User: What is the starting design, and how does it sit on its target? The target is an Asp23/Gls24 family envelope stress response protein from Bacillota, possibly just one domain.

Target: MPSGDTMAQEYVLIQPDHAHLGQIALTKEVFEMIARIACEEEDGVAGLDVGPLKRPVLCKIQDNLLNVHVEVKIKYGSNVSKVCEDLQLKIFQAVLQMTDLKCNLIDIKVAGFAFNAH

Starting nanobody: EVQLQASGGGLVQAGGSLRLSCAASGSPIDDYSTAWYRQSPGKERELVAKSLWGETDYADSVKGRFTISNDAAKNTVDLQMNSLKPEDTAVYYCNAERGVNVLTGREPENVWGQGTQVTVSS

Structure prediction before any mutation:
């Protein structure tokens, strides 16, 4: 098993310690949660592609660059390209608004369709 | 589009080891979600291991014995197989996949390498 020392960053510093109070950092799990919520809130998205051996939300932080990967099912009858564009922008904007970080990459994998959309 | 070439299969005795390698050309393999699958005669193809951005997952039947890893210098995704058993006998396939990115215009890709035979004798 690789050690934790060989992995990418587990957090981003948003407040370096210039004033003796310590540091403020956001873990990659924060960004994964933001992306998860964006997928759940997007009208054309039926949901995340959950299941055994599936990892529907994953983030990577390297050199303070944030990459996001999501795997979703789309509501049947939706325009797939439009839904993916809207979702990508929703994730980008949510991360920017909540953390002031711009995503470097947002990959969307469409795993299929679902009929029982919200 | 990325192209994949799997290699490293062969005949090995039970308890032995093999290292499979999947060489990528056309694009850096680290840009992709990668996986190794296997298929025994008369059975469906099954996922063995997968990797994206340093996160790995394994089928229960191989966990602790097999290790998936990327080698950026060689542009390969490898499968180290230890403590091999006769039931590991199969054709092994590598897979590389990446999703759409509408901001850059990148199209989705799902690419398979040719199979490489692994045979484990008792």
């Amino acid at each position: 098993m690789p050690s934790g020392d060989t992995m990418a960053q587990e957090y981003v510093l948003i407040q370096p310690d210039h004033a003796h109070l310590g540091q403020i950092a956001l873990t990659k799990e924060v960004f994964e949660m933001i992306a998860r919520i964006a997928c759940e809130e997007e009208d054309g998205v039926a949901g995340l592609d959950v299941g055994p051996l599936k990892r529907p939300v994953l983030c990577k932080i390297q050199d303070n660059l944030l990459n996001v990967h999501v795997e979703v099912k789309i509501k049947y009858g939706s325009n797939v390209s439009k839904v993916c564009e809207d979702l990508q922008l929703k994730i980008f904007q949510a991360v920017l608004q909540m953390t002031d970080l711009k995503c470097n990459l947002i990959d969307i994998k469409v795993a299929g369709f679902a009929f029982n959309a919200h | 589009e990325v192209q994949l070439q799997a290699s490293g299969g062969g005949l090995v005795q039970a308890g032995g080891s093999l290292r499979l390698s999947c060489a990528a050309s056309g694009s850096p393999i680290d840009d992709y979600s990668t996986a190794w699958y296997r298929q025994s005669p008369g059975k469906e193809r099954e996922l063995v291991a997968k990797s994206l951005w340093g996160e790995t997952d394994y089928a229960d039947s191989v966990k602790g014995r097999f290790t998936i890893s990327n080698d950026a210098a060689k542009n390969t995704v490898d499968l180290q197989m230890n403590s091999l058993k006769p039931e590991d006998t199969a054709v092994y396939y590598c897979n590389a996949e990446r999703g759409v990115n509408v901001l850059t215009g990148r199209e989705p890709e799902n690419v398979w390498g040719q199979g490489t035979q692994v045979t484990v004798s008792s």

Model: Every structure and binding outcome here is a computational prediction, not a measurement. Numbering runs sequentially along each chain, without an antibody scheme.

The binder's CDR2 covers a target loop and neighbouring strands. Its Leu52 rests on target Leu58 and His69, and Trp53 spans Leu58 to Lys60 and Asn67 to His69. Binder Glu55 and Asp57 form salt bridges with target Arg55, while Lys50 and framework Leu47 meet target Leu53.

CDR3 lies between a strand and a helix. Binder Val100 pairs backbones with target Ile108, and binder residues 101 to 103 meet the helix at Gln88. Binder Glu97 and Arg106 form salt bridges with target Lys109 and Asp107, respectively.

User: What does changing the binder's Gly99 to Ala do, in CDR3?

Model: Predicted binding is weaker. The glycine only grazes target Ile108, and with alanine no reliable pose emerges. The loop may need glycine's small size or backbone freedom here. The starting design remains the reference, the best so far, on which each trial builds.

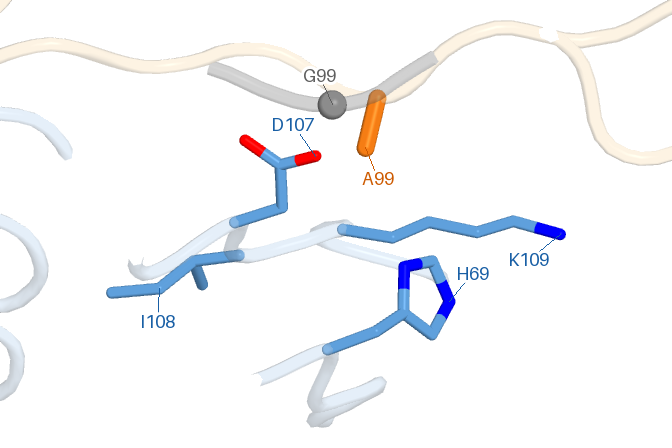
Gly99 to Ala near target His69 and Asp107 to Lys109, with the old side chain gray, the new one orange and target residues blue. Throughout, dashed lines are the polar contacts of just the one model drawn; only those that persist from model to model count as bonds in the text.

User: And Glu97 to Asp, also in CDR3?

Model: Predicted affinity is about the same. The shorter acid keeps the salt bridge to target Lys109 and packs against it, so either length seems to serve. Nearby CDR3 contacts shift a little, and the reference keeps Glu97.

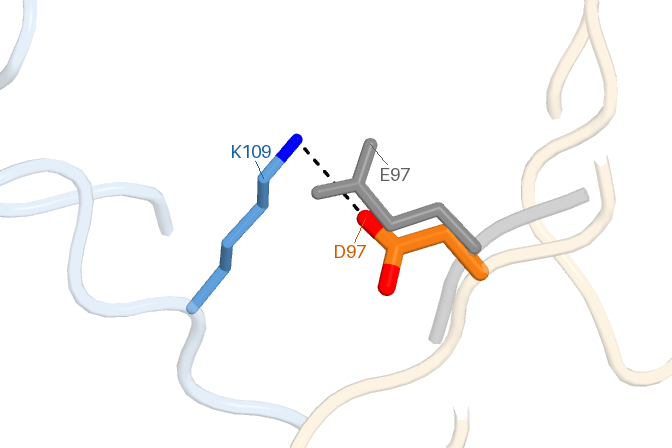
Glu97 to Asp beside target Lys109.

User: How does Asn101 to Ser fare in that loop?

Model: Computed binding goes up, and this becomes the reference. Asparagine hydrogen-bonds to target Gln88, whereas serine bonds to the backbone of Ile106. Binder Gly99 gains a backbone hydrogen bond to target Asp107, and binder Leu103 settles against Phe92 and Ile106, although Val100 loses its packing on Ile108. The benefit may come from how the whole loop settles rather than from serine's own bond.

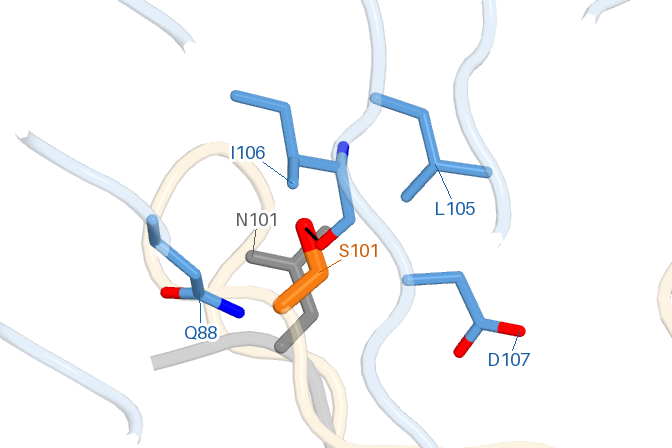
Asn101 to Ser among target Gln88, Leu105, Ile106 and Asp107.

User: What about Leu52 to Ile in CDR2?

Model: That is expected to hurt. Leucine packs against target Leu58 and His69, while the isoleucine variant has no dependable pose. Isoleucine is just as hydrophobic but branches closer to the backbone, so shape probably matters. Leu52 stays.

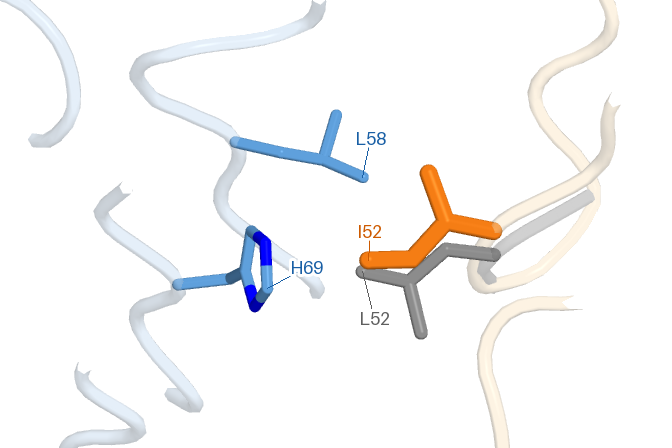
Leu52 to Ile against target Leu58 and His69.

User: Suppose Tyr58 goes to Arg in CDR2 and Leu103 to Ala in CDR3?

Model: Predicted affinity is far lower, so both are dropped. Tyr58 only brushes target Leu53, whereas Leu103 sits against the hydrophobic Phe92, Leu105 and Ile106. The variant cannot be placed with confidence. Lost leucine packing is a plausible cause, but this trial cannot separate the two changes.

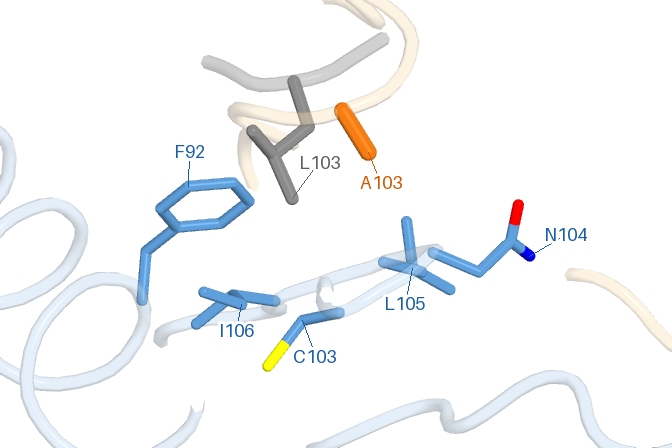
Leu103 to Ala beside target Phe92 and Cys103 to Ile106.

User: What happens with Trp53 to Pro in CDR2?

Model: Computed binding goes down sharply. Tryptophan's broad ring covers two target strands, from Leu58 to Lys60 and Asn67 to His69, and the proline variant finds no convincing pose. Proline offers much less surface and constrains the backbone, either of which could be responsible. The reference keeps Trp53.

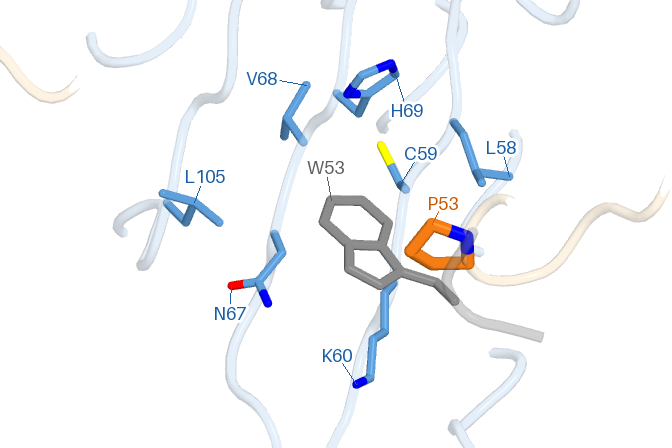
Trp53 to Pro, laid onto the earlier design's pose, with target Leu58 to Lys60, Asn67 to His69 and Leu105.

User: And Asp57 to Gly, further along CDR2?

Model: Predicted binding is weaker, and Asp57 stays. Its salt bridge to target Arg55 disappears, leaving a glycine that scarcely reaches Leu53. Removing the side chain probably gives up a useful contact with nothing in return, and may also loosen the loop.

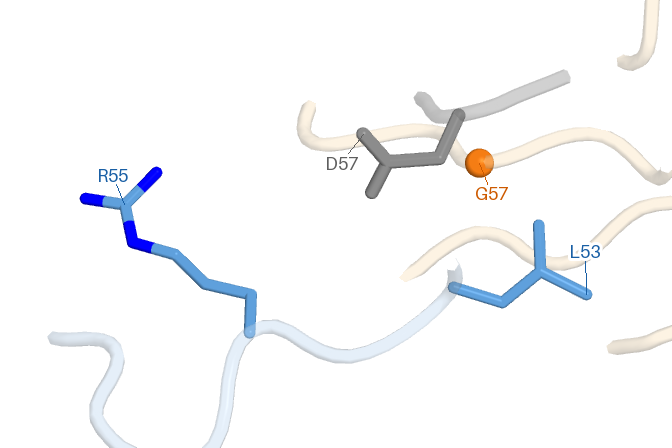
Asp57 to Gly near target Leu53 and Arg55.

User: How about Leu103 to Gly on its own?

Model: Predicted affinity is lower. Leucine's packing on target Phe92, Leu105 and Ile106 gives way to no lasting contact, and binder Ser101 loses its hydrogen bond to Ile106. This suggests that the leucine both fills a hydrophobic patch and steadies its neighbours. It is retained.

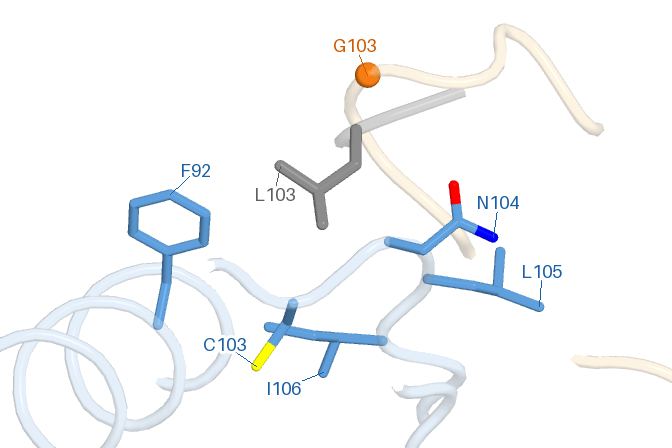
Leu103 to Gly beside target Phe92 and Cys103 to Ile106.

User: What does Glu55 to Trp do in CDR2?

Model: Predicted binding is much stronger, making this the new reference. Glutamate forms salt bridges with target Lys28 and Arg55 and packs on Arg55 and Leu58. Tryptophan gives up the bridges and lies against Lys54, Arg55 and Leu58. Binder Asp57 also trades its Arg55 bridge for packing on Leu53, and binder Lys50 ends up near the like-charged target Lys109.

Lysine and arginine have long hydrocarbon stems, and covering these with an aromatic ring is probably worth more here than exposed charge pairs.

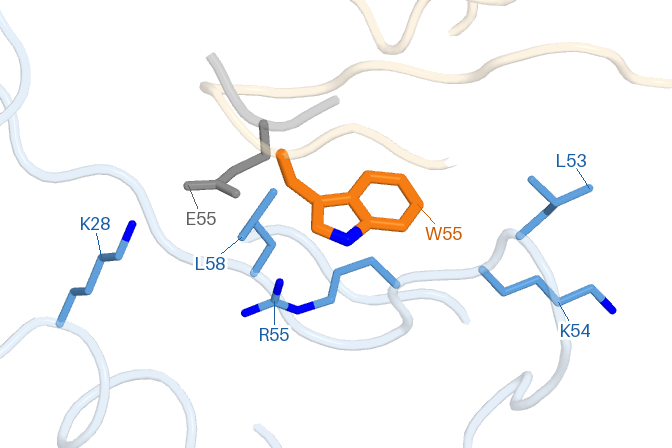
Glu55 to Trp among target Lys28, Leu53, Lys54, Arg55 and Leu58.

User: Back in CDR3, what about Ser101 to Asp?

Model: Computed binding holds about level. Serine's hydrogen bond to the target Ile106 backbone is exchanged for a bond to Gln88 and packing on Leu105. The two arrangements appear comparable, and the reference keeps serine.

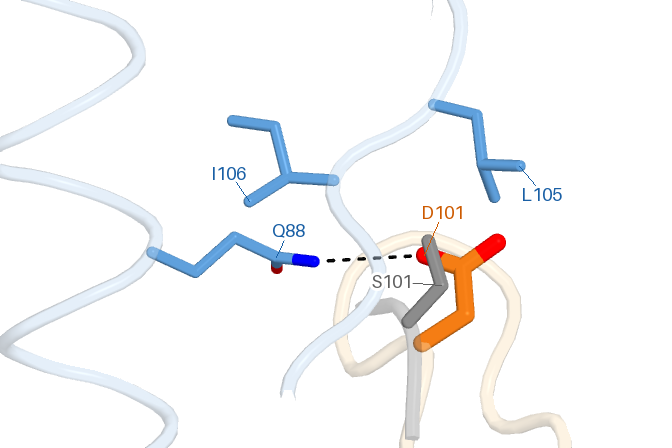
Ser101 to Asp among target Gln88, Leu105 and Ile106.

User: And Val102 to Pro together with Arg106 to Glu, both in CDR3?

Model: The pair is expected to hurt badly and is not kept. Valine packs on target Glu85 and Gln88 and makes a backbone hydrogen bond to Gln88. Proline, which lacks a backbone NH, keeps only the Gln88 packing. Arginine's salt bridge to target Asp107 also goes, and the glutamate, now sharing that residue's charge, makes no stable contact. Either change or both could explain the loss.

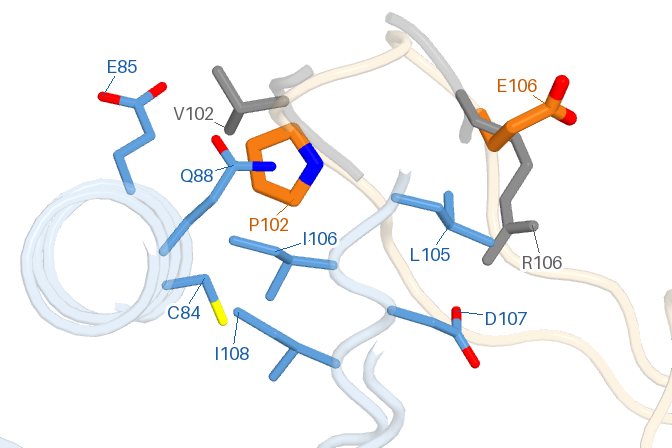
Val102 to Pro and Arg106 to Glu, with target Cys84, Glu85, Gln88 and Leu105 to Ile108.

User: What comes of Asp30 to Asn in CDR1?

Model: Predicted affinity is essentially unchanged. Neither residue makes a persistent contact with the target, so removing this charge probably matters little. Asp30 stays.

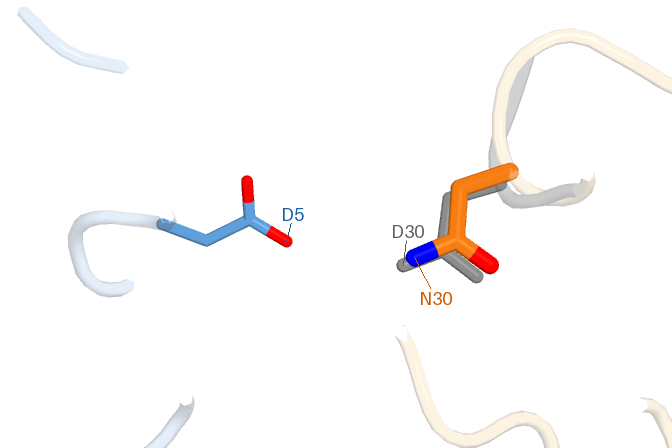
Asp30 to Asn, shown with target Asp5.

User: How does Val100 to Leu fare in CDR3?

Model: It is expected to make little difference. Both residues pack on target Cys84 and pair backbones with Ile108. That hydrogen bond needs no particular side chain, and the larger one finds no new partner. The reference keeps valine.

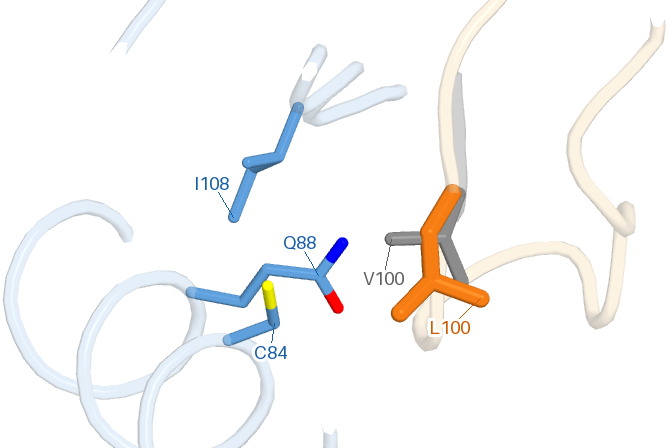
Val100 to Leu near target Cys84, Gln88 and Ile108.

User: What about Ser101 to Ala?

Model: Predicted binding is about as strong as before. Alanine loses the hydrogen bond to target Ile106 and only lightly touches Gln88, Leu105 and Ile106, while binder Val102 shifts its packing from Gln88 to Cys84. Serine's hydroxyl therefore seems dispensable, though serine remains in the reference.

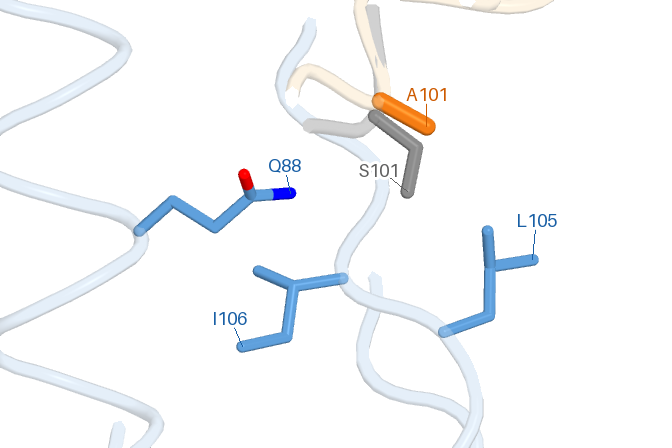
Ser101 to Ala among target Gln88, Leu105 and Ile106.

User: And Ser101 to Asn, restoring the starting residue?

Model: Computed binding goes down, so serine stays. Asparagine bonds to target Gln88 instead of Ile106, while binder Gly99 loses its bond to Asp107 and Val102 its packing on Gln88. Size alone is an unlikely cause, since the similarly sized aspartate is tolerated. Asparagine seems to seat the loop less well, for reasons the contacts leave unclear.

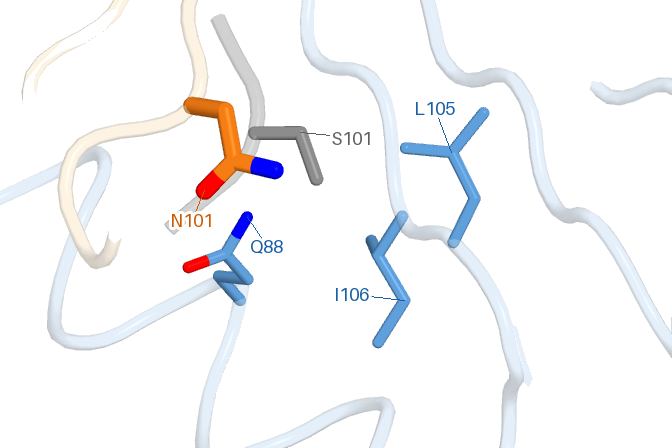
Ser101 to Asn among target Gln88, Leu105 and Ile106.

User: What happens with Lys50 to Thr in CDR2 plus Thr104 to Val in CDR3?

Model: Predicted affinity is higher, and both enter the reference. Lys50 sits close to the positive target Lys109, whereas the neutral threonine merely skims Leu53. At binder position 104, threonine hardly reaches target Asn104 and Leu105, while valine, with a methyl in place of the hydroxyl, packs on Leu105. Reduced repulsion and added hydrophobic contact are both plausible, but neither change can be credited alone.

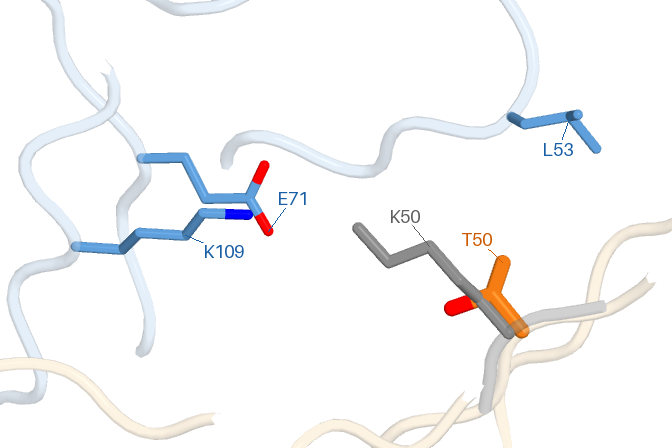
Lys50 to Thr near target Leu53, Glu71 and Lys109.

User: How about Ala59 to Gly in CDR2?

Model: Computed binding hardly moves. Both residues have only marginal contact with target Leu53, so the methyl group appears to contribute little. Ala59 stays.

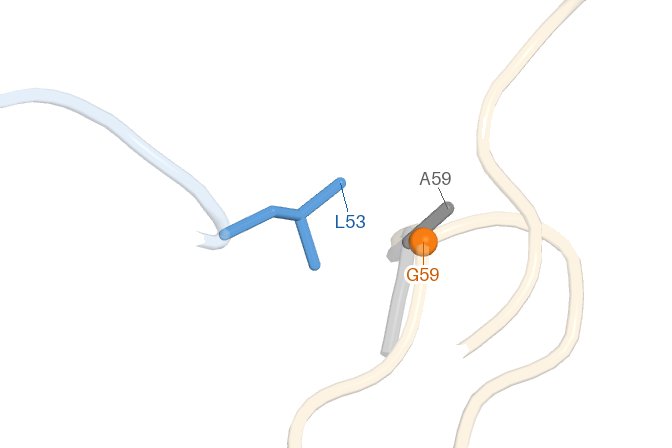
Ala59 to Gly near target Leu53.

User: What does Gly99 to Ala do in the current reference?

Model: Predicted binding is far weaker. Glycine makes a backbone hydrogen bond to target Asp107, whereas alanine packs against Asp107 and Ile108. Binder Val100 then loses its backbone pairing with Ile108 and its packing on Cys84 and Ile108. Binder Asp57 gains a bond to the Leu53 backbone, evidently too little to compensate. The methyl probably pushes the loop off the strand, which would also fit the earlier alanine trial. Glycine is kept.

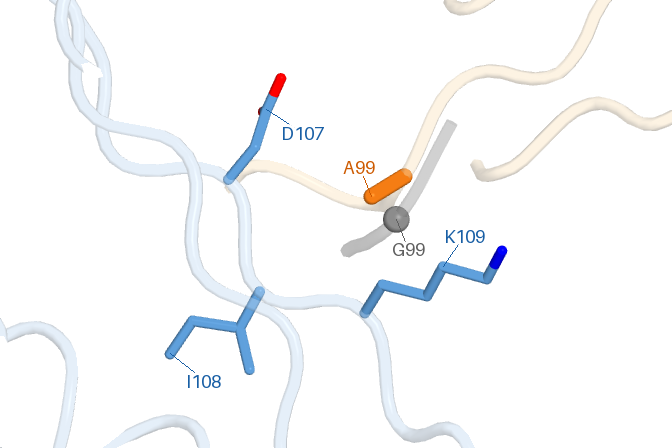
Gly99 to Ala against target Asp107, Ile108 and Lys109.

User: And Val102 to Ile in CDR3?

Model: Predicted affinity is much the same. Valine packs on target Glu85 and Gln88, and isoleucine on Cys84 and Glu85. The extra carbon seems to shift the contact along the helix without improving it, so valine stays.

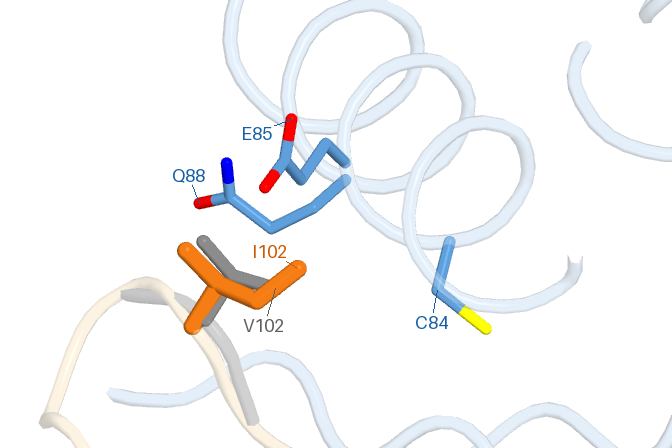
Val102 to Ile against target Cys84, Glu85 and Gln88.

User: Which design is best overall?

Model: It is the one carrying Lys50 to Thr, Glu55 to Trp, Asn101 to Ser and Thr104 to Val. Its predicted binding is far stronger than the starting design's, and its interface is modelled with confidence.

Its sequence is: EVQLQASGGGLVQAGGSLRLSCAASGSPIDDYSTAWYRQSPGKERELVATSLWGWTDYADSVKGRFTISNDAAKNTVDLQMNSLKPEDTAVYYCNAERGVSVLVGREPENVWGQGTQVTVSS

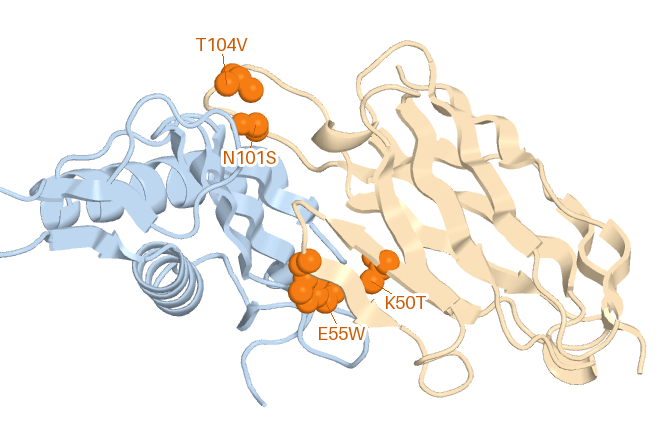
The whole final complex, with the target pale blue, the binder pale orange and side chains that differ from the start as orange spheres.

User: What does this target want from a binder?

Model: In CDR2, the predictions favor broad, well-fitting hydrophobic side chains: Leu52 on target Leu58 and His69, Trp53 across the strands, and Trp55 over target Lys54, Arg55 and Leu58. That basic loop seems to prefer an aromatic ring to an acid at binder position 55.

In CDR3, they favor a close fit to the target strand, with glycine at 99, valine or leucine at 100 pairing backbones with target Ile108, and serine, alanine or aspartate at 101. Valine or isoleucine at 102 meets the helix, and Leu103 fills the patch around target Phe92, Leu105 and Ile106. Either acid at 97 pairs with target Lys109, and binder Arg106 complements target Asp107. Thr50 and Val104 are favored as a pair.

The predictions argue against alanine at binder position 99, asparagine at 101, isoleucine at 52, proline at 53, and glycine at 57 or 103. They also disfavor Arg58 with Ala103, and Pro102 with Glu106, each judged only in combination.